Client: The target is an mRNA interferase from Dubosiella newyorkensis: MNMGYNQGDIVWADFGPVRGHEQDGRRPALIISNHLLNQTGMYSVCPISTTTRRYPTYIELDGRTTTQGVIMADQNRTVNLARRNARKIEECPLDILEEVIRTIDELHAIL

The starting minibinder is: MTEKEKELLQILKNIKGLSMVLWQFVNPTKIDPSLSEKERLEQIPILIGLIEGQWKKFEEVFNR

This is the structural model for those sequences.
């Protein structure tokens, strides 16, 4: 089993339905869930992409991280990282993490 | 903000987050295809238990 991961960690993990040798299914993702969920081995994550497409739900990483791209807050999902060959890359800056969580919260609110 | 109010707010945030995850496990339009049916079914009662625990903690803090 992999070591536990924490809210705010950027991890590499396999996200395809079938793991392959190609890079298609292995992507960086930001962990947004806290210890209550994470202790179960399940993690809520947002994939990170180098897409040039811009939506209001995409939050840009900046020069404080080696990981490049946008955090796609609208595409969050809950996964078992132990089955995804996960590895921690780095920690996301807190202000970016808070913006991602705020964006997700706003997308799911019924106003 | 008092320490009691801060604690109550954190519990509510935990409930909201856990409920969003539960929603993803049961909503047919939001089911993540990377999770197997077995994984979803095994996690649902665990998530319910975590949410119930947070509501119980909320009540205890509120009544102090």
């Amino acid at each position: 089993m992999n070591m536990g991961y924490n809210q705010g960690d950027i991890v590499w993990a396999d996200f395809g339905p079938v793991r392959g040798h190609e890079q298609d299914g292995r992507r960086p993702a930001l962990i947004i869930s806290n210890h209550l969920l994470n202790q179960t081995g399940m993690y809520s994550v947002c994939p990170i992409s180098t897409t040039t497409r811009r939506y209001p739900t995409y939050i840009e990483l900046d020069g404080r991280t080696t990981t490049q791209g946008v955090i796609m807050a609208d595409q969050n999902r809950t996964v078992n990282l132990a089955r995804r060959n996960a590895r921690k890359i780095e920690e996301c800056p807190l202000d970016i993490l808070e913006e991602v969580i705020r964006t997700i919260d706003e997308l799911h609110a019924i106003l | 903000m008092t320490e009691k109010e801060k604690e109550l707010l954190q519990i509510l945030k935990n409930i909201k987050g856990l409920s969003m995850v539960l929603w993803q496990f049961v909503n047919p339009t939001k089911i993540d295809p990377s999770l197997s049916e077995k994984e979803r079914l095994e996690q649902i009662p665990i998530l319910i238990g975590l949410i119930e625990g947070q509501w119980k903690k909320f009540e205890e803090v509120f009544n102090r």

Consultant: Every structure and outcome here reflects how a computer model sees the interface, and none comes from an experiment.

Client: The first trial gives the binder glutamate in place of Leu18, leucine in place of Phe25 and glutamate in place of Asp32. What happens?

Consultant: Predicted binding is weaker. Neither the start nor this variant has a reliable position on the target, so contacts cannot explain it. The start remains the baseline, the best design so far.

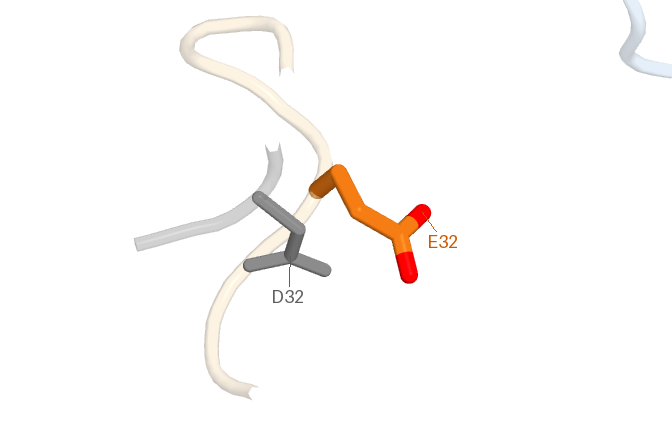
Glutamate (orange) in place of Asp32 (gray), with the old binder overlaid on the new pose and no target residue (otherwise blue) near enough to draw. Here and below, any dashes link polar atoms that lie close in one sampled model; the text goes by what most predictions agree on, which may be fewer bonds.

Client: What about methionine in place of Leu18, glutamate in place of Asp32 and lysine in place of Gln54?

Consultant: Computed binding goes down. These swaps span the first helix, the loop and the second helix, but the binder's placement is still too uncertain to say why. The baseline stays.

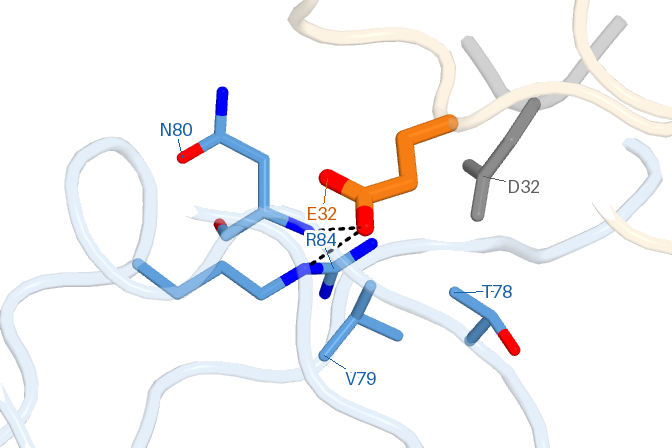
Glutamate in place of Asp32 near target Thr78, Val79, Asn80 and Arg84, with the old binder overlaid on the new pose.

Client: And aspartate in place of Asn14, tryptophan in place of Met20, phenylalanine in place of Ile31 and leucine in place of Gln43?

Consultant: That is predicted to stabilize the complex greatly, and it becomes the baseline. A definite pose appears. On the binder's first helix, Asp14 hydrogen-bonds to target Asn34 and rests against Leu36, while Trp20 hydrogen-bonds to target Asn76 and lies against His108. Tryptophan suits such a spot, having both a broad ring and a hydrogen-bond donor. In the loop, Phe31 makes a backbone hydrogen bond to target Arg19, and on the second helix Leu43 meets the greasy target Met42. No single swap can take the credit.

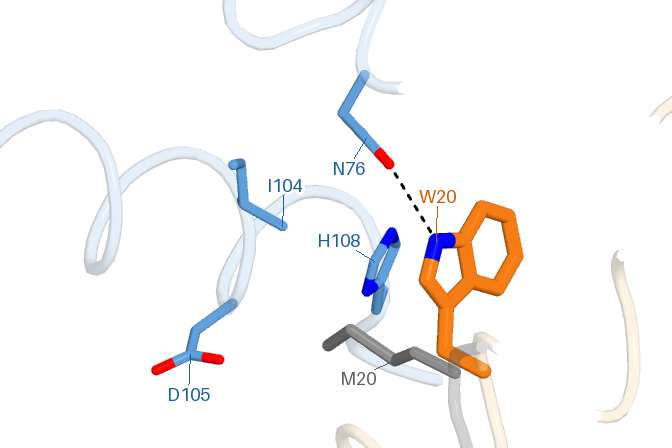
Tryptophan in place of Met20, with target Asn76, Ile104, Asp105 and His108.

Client: How does the binder fare with leucine in place of Phe25, tyrosine in place of Phe31, glutamate in place of Asp32 and glutamine in place of Leu47?

Consultant: Predicted binding is much weaker, and the pose is no longer trustworthy. In the baseline, which we keep, Phe25 leans on target Met42, Phe31 has its backbone bond, and Leu47 grazes target Leu37. Asp32 sits against target Val79, hydrogen-bonds to the Asn80 backbone and forms a salt bridge with Arg84. Glutamate keeps the charge but may be too long for that arrangement, though the other swaps could also be responsible.

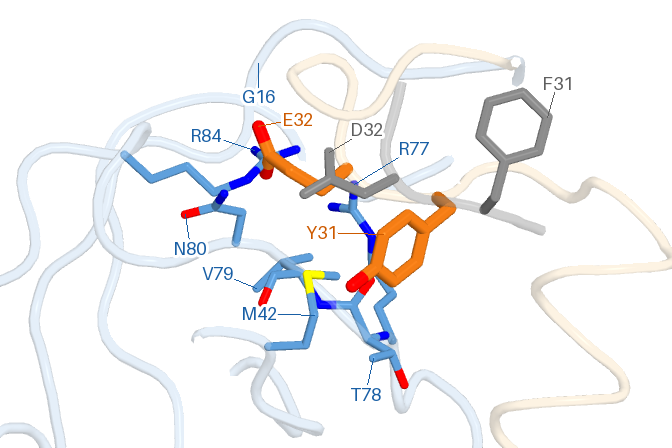
Glutamate in place of Asp32 and tyrosine in place of Phe31, overlaid on the earlier pose near target Met42, Thr78, Asn80 and Arg84.

Client: Suppose the second helix gets tyrosine in place of Leu43, phenylalanine in place of Leu50 and arginine in place of Gln54.

Consultant: Computed binding drops sharply, with no dependable pose, so the swaps are discarded. Binder Leu43 lies on target Met42, Leu50 skims target Leu36, Gln39 and Thr40, and Gln54 rests on target Leu36. All the replacements are larger, and they may crowd this face or bring polar groups against greasy ones.

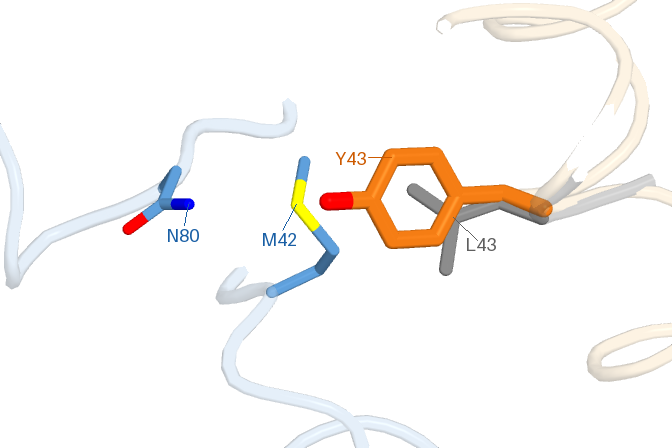
Tyrosine in place of Leu43, overlaid on the earlier pose beside target Met42 and Asn80.

Client: What comes of methionine in place of Trp20, arginine in place of Gln24, glutamate in place of Thr29 and lysine in place of Glu60?

Consultant: Predicted binding is greatly reduced, and the baseline holds. The variant has no settled placement. Binder Thr29 and Glu60 have no lasting target contact to lose, which points toward the other swaps. Methionine cannot reproduce Trp20's hydrogen bond to target Asn76, and a long, charged arginine probably cannot copy Gln24's bonds to target Thr78 and its backbone.

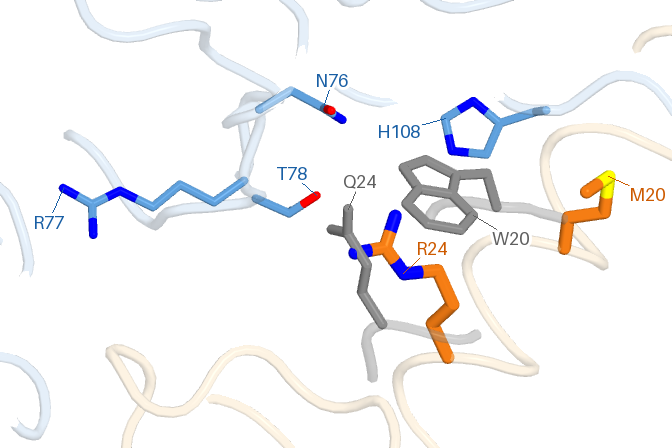
Arginine in place of Gln24 and methionine in place of Trp20, with target Asn76, Arg77, Thr78 and His108.

Client: Take phenylalanine in place of Asp32 and tryptophan in place of Gln54.

Consultant: The pair is predicted to destabilize the complex severely, leaving no credible pose, and is dropped. Phenylalanine has no carboxylate for the target's Asn80 backbone or Arg84, and tryptophan may be too bulky where Gln54 meets target Leu36. Either could account for it.

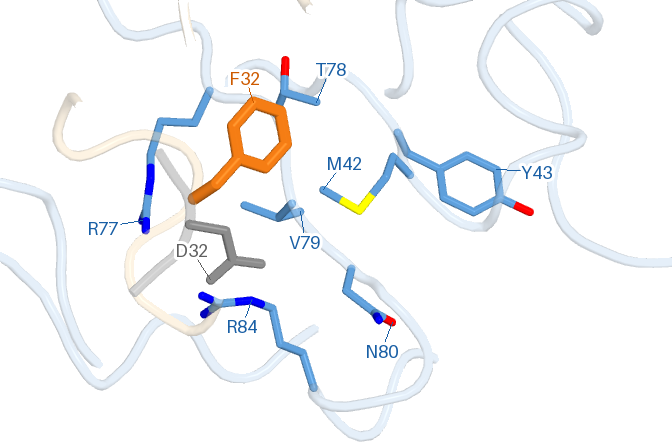
Phenylalanine in place of Asp32, overlaid on the earlier pose near target Val79, Asn80 and Arg84.

Client: What about alanine in place of Phe25 and methionine in place of Ile48?

Consultant: Computed binding goes up, making this the baseline. Ala25 gives up the ring's contact with target Met42, and position 48 has no steady contact either way. However, binder Phe31 now reaches Met42, and Leu18 settles against target Leu36 and Leu37. Binder Gln24 loses its bond to the target's Thr78 backbone, and Pro33 leaves target Pro17. Removing a large ring may let neighbouring side chains seat better, although Met48 could contribute indirectly.

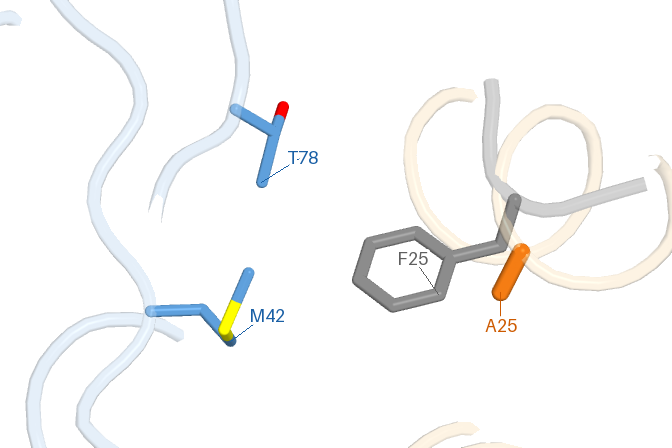
Alanine in place of Phe25, with target Met42 and Thr78.

Client: And asparagine in place of Glu39, aspartate in place of Leu43 and valine in place of Leu47?

Consultant: Predicted binding is far weaker, with the pose in doubt, so nothing carries forward. Neutral asparagine cannot keep Glu39's salt bridge to target Arg83. Aspartate puts a charge where leucine covers target Met42, which is probably costly. Leu47 only brushes target Leu37, so it has less to lose.

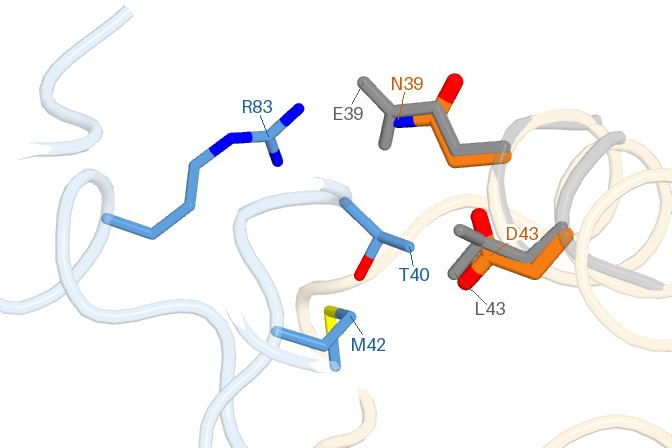
Aspartate in place of Leu43 and asparagine in place of Glu39, overlaid on the earlier pose with target Thr40, Met42 and Arg83.

Client: How about asparagine in place of Lys30, glutamate in place of Pro33 and phenylalanine in place of Leu43?

Consultant: Predicted binding is improved, and all three join the baseline. In the loop, Glu33 keeps proline's contact with target Val18 and adds salt bridges to Arg77 and Arg84. Phe43 covers target Thr40 as well as Met42. Position 30 has no steady contact before or after, though removing lysine may help near those arginines. Binder Leu18 loses its packing on target Leu36 and Leu37, but better charge pairing and a broader ring plausibly outweigh that.

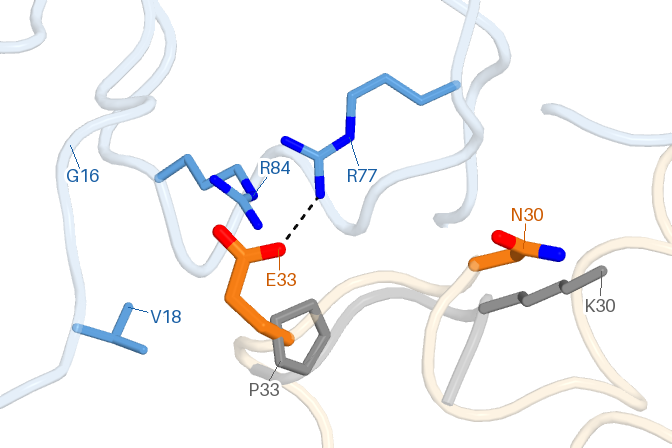
Glutamate in place of Pro33 and asparagine in place of Lys30, with target Gly16, Val18, Arg77 and Arg84.

Client: Consider asparagine in place of Gln24, isoleucine in place of Asp32, glutamate in place of Ser34 and glutamine in place of Leu35.

Consultant: Computed binding falls steeply and no clear pose remains, so we keep the baseline. Isoleucine cannot make Asp32's salt bridge to target Arg84. Asparagine may fall short of target Thr78, and glutamine is a more polar partner than leucine for target Met42. Ser34 bonds to target Arg83 through the backbone, so that swap is harder to judge.

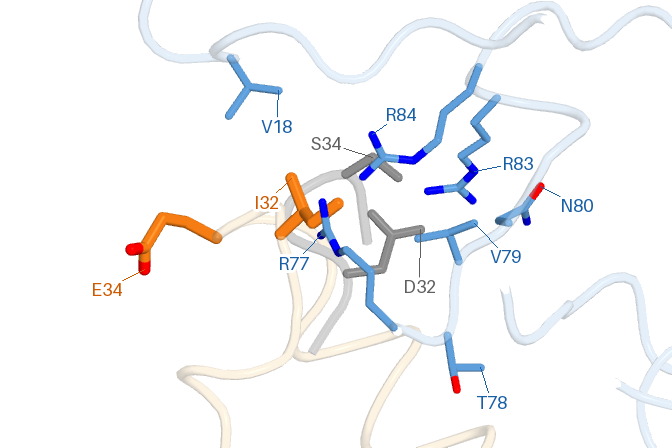
Isoleucine in place of Asp32 and glutamate in place of Ser34, overlaid on the earlier pose near target Val79, Asn80, Arg83 and Arg84.

Client: What follows from valine in place of Gln10, tryptophan in place of Leu35, aspartate in place of Glu39 and tyrosine in place of Gln54?

Consultant: These are predicted to destabilize the complex heavily and are not kept. The placement becomes unreliable. Binder Gln10 only grazes target Asn34, so the others are likelier causes. Aspartate may not reach target Arg83 as Glu39 does, and large rings may not fit where Leu35 meets target Met42 and Gln54 meets target Leu36.

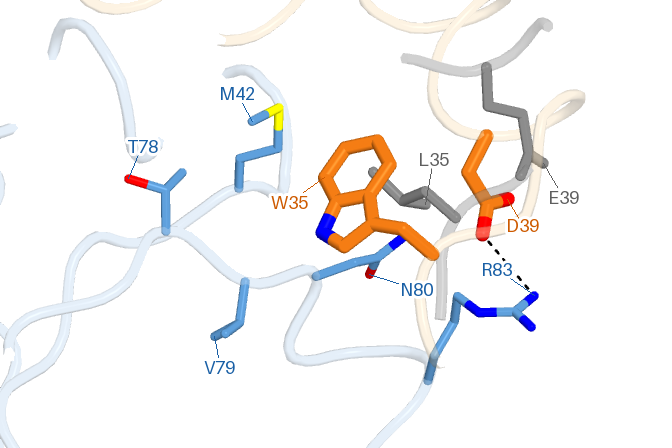
Tryptophan in place of Leu35 and aspartate in place of Glu39, with target Met42, Thr78, Val79, Asn80 and Arg83.

Client: And glycine in place of Ser34, methionine in place of Ile46 and arginine in place of Glu59?

Consultant: Predicted binding is reduced, so the baseline stands. The contacts do not explain it: Gly34 keeps the backbone bond to target Arg83, Met46 sits more fully on target Thr40 than isoleucine does, and position 59 has no steady contact either way. Glycine might loosen the loop, but that is a guess.

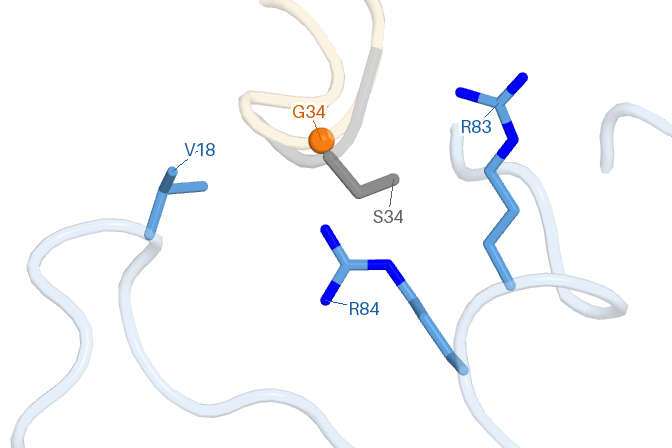
Glycine in place of Ser34, with target Val18, Arg83 and Arg84.

Client: What about methionine in place of Trp20, proline in place of Glu33 and methionine in place of Phe43?

Consultant: Computed binding goes down, and the swaps are set aside. Met20 still touches target His108, and Met43 still covers target Thr40 and Met42. Binder Leu18 even regains target Leu36 and Leu37, while Asn30 pairs backbones with target Thr78. But Pro33 loses the Val18 contact and the salt bridges to target Arg77 and Arg84, barely reaching the latter. That is the most visible cost, though losing the aromatic rings may matter too.

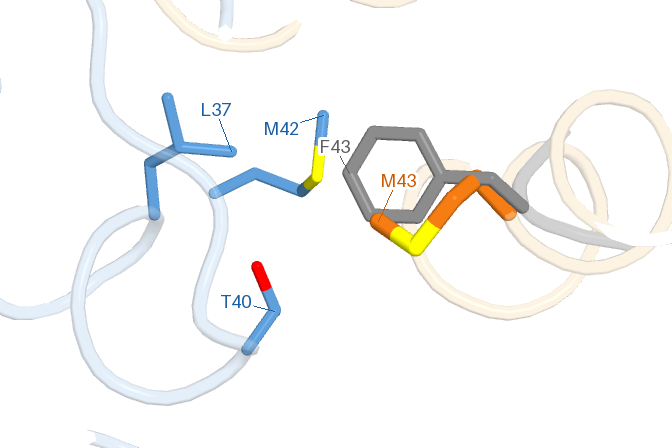
Methionine in place of Phe43, with target Leu37, Thr40 and Met42.

Client: How does it do with glycine in place of Pro28, methionine in place of Leu35 and methionine in place of Phe62?

Consultant: Predicted binding is stronger, giving a new baseline. Met35 lies on target Met42 as leucine does, and positions 28 and 62 have no steady contact before or after. The gains appear elsewhere: binder Gln24 hydrogen-bonds to target Asn76, and Asn30 rests on target Arg77 and makes a backbone-to-backbone bond with Thr78. Replacing a rigid proline may let the loop settle along that target strand, but no variant isolates this.

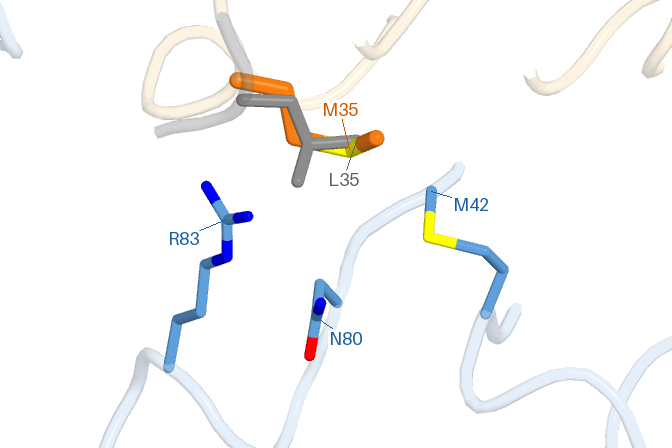
Methionine in place of Leu35, with target Met42, Asn80 and Arg83.

Client: Take histidine in place of Leu18 and valine in place of Glu39.

Consultant: Predicted binding is sharply reduced, without a convincing pose, and the baseline is unchanged. Valine removes the charge that pairs with target Arg83. Histidine brings a polar ring to where Leu18 lightly touches target Leu36 and Leu37. Either may hurt.

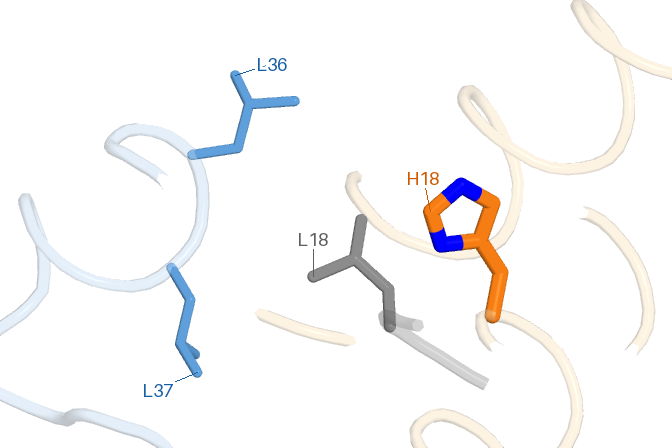
Histidine in place of Leu18, with target Leu36 and Leu37.

Client: And asparagine in place of Lys16 with alanine in place of Leu18?

Consultant: Computed binding goes far down, so neither is kept. Lys16's salt bridge to target Asp105 disappears, and Asn16 finds no lasting partner. Ala18 only brushes target Leu36 and no longer reaches Leu37. Binder Leu50 gains contact with target Leu36, but Gln24 loses its bond to target Asn76. The missing salt bridge is a likely cause, though the smaller Ala18 may contribute.

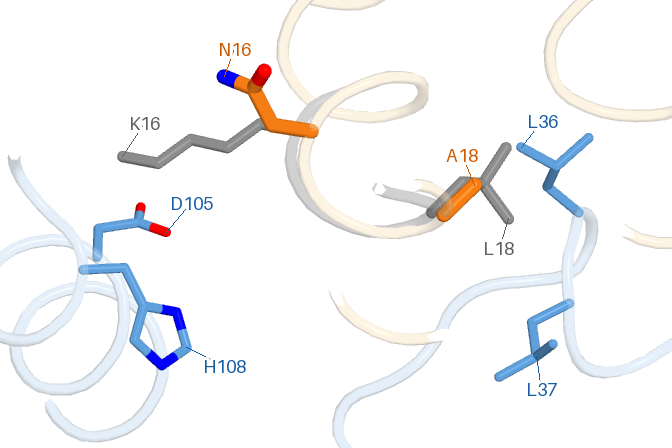
Asparagine in place of Lys16 and alanine in place of Leu18, with target Leu36, Leu37, Asp105 and His108.

Client: Which design is best overall?

Consultant: The baseline that introduced Gly28, Met35 and Met62. Its predicted binding is far stronger than the start's, and its interface is modelled with confidence. Its sequence is: MTEKEKELLQILKDIKGLSWVLWQAVNGTNFDESMSEKERLEFIPILMGLIEGQWKKFEEVMNR

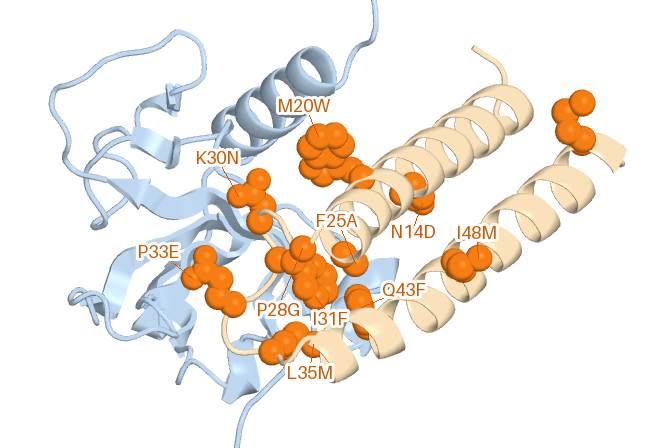
The final complex, with the target pale blue, the binder pale orange and side chains that differ from the start as orange spheres.

Client: What does this target want from a binder?

Consultant: The predictions favor hydrophobic cover for the target's Leu37, Thr40 and Met42, supplied by binder Val21, Phe31, Met35 and Phe43, with a small alanine at 25. They also favor matched charges: binder Asp32 for target Arg84, Glu39 for Arg83 and Lys16 for Asp105. Binder Glu33 arrives with salt bridges too, though they are not among the final model's contacts.

Hydrogen bonds complete the interface. Binder Asp14 meets target Asn34, Trp20 meets Asn76 and His108, and Gln24 meets Asn76 and Thr78. The binder's loop pairs backbones with target Thr78 at positions 30 and 32, and bonds to Arg83 at 34.

The predictions argue against changing the length or charge of binder Asp32 and Glu39, removing Lys16's charge, shrinking Leu18, putting polar groups at 18, 35 or 43, or placing large or positive side chains at 54. Every trial combines swaps, so each of these preferences is an inference.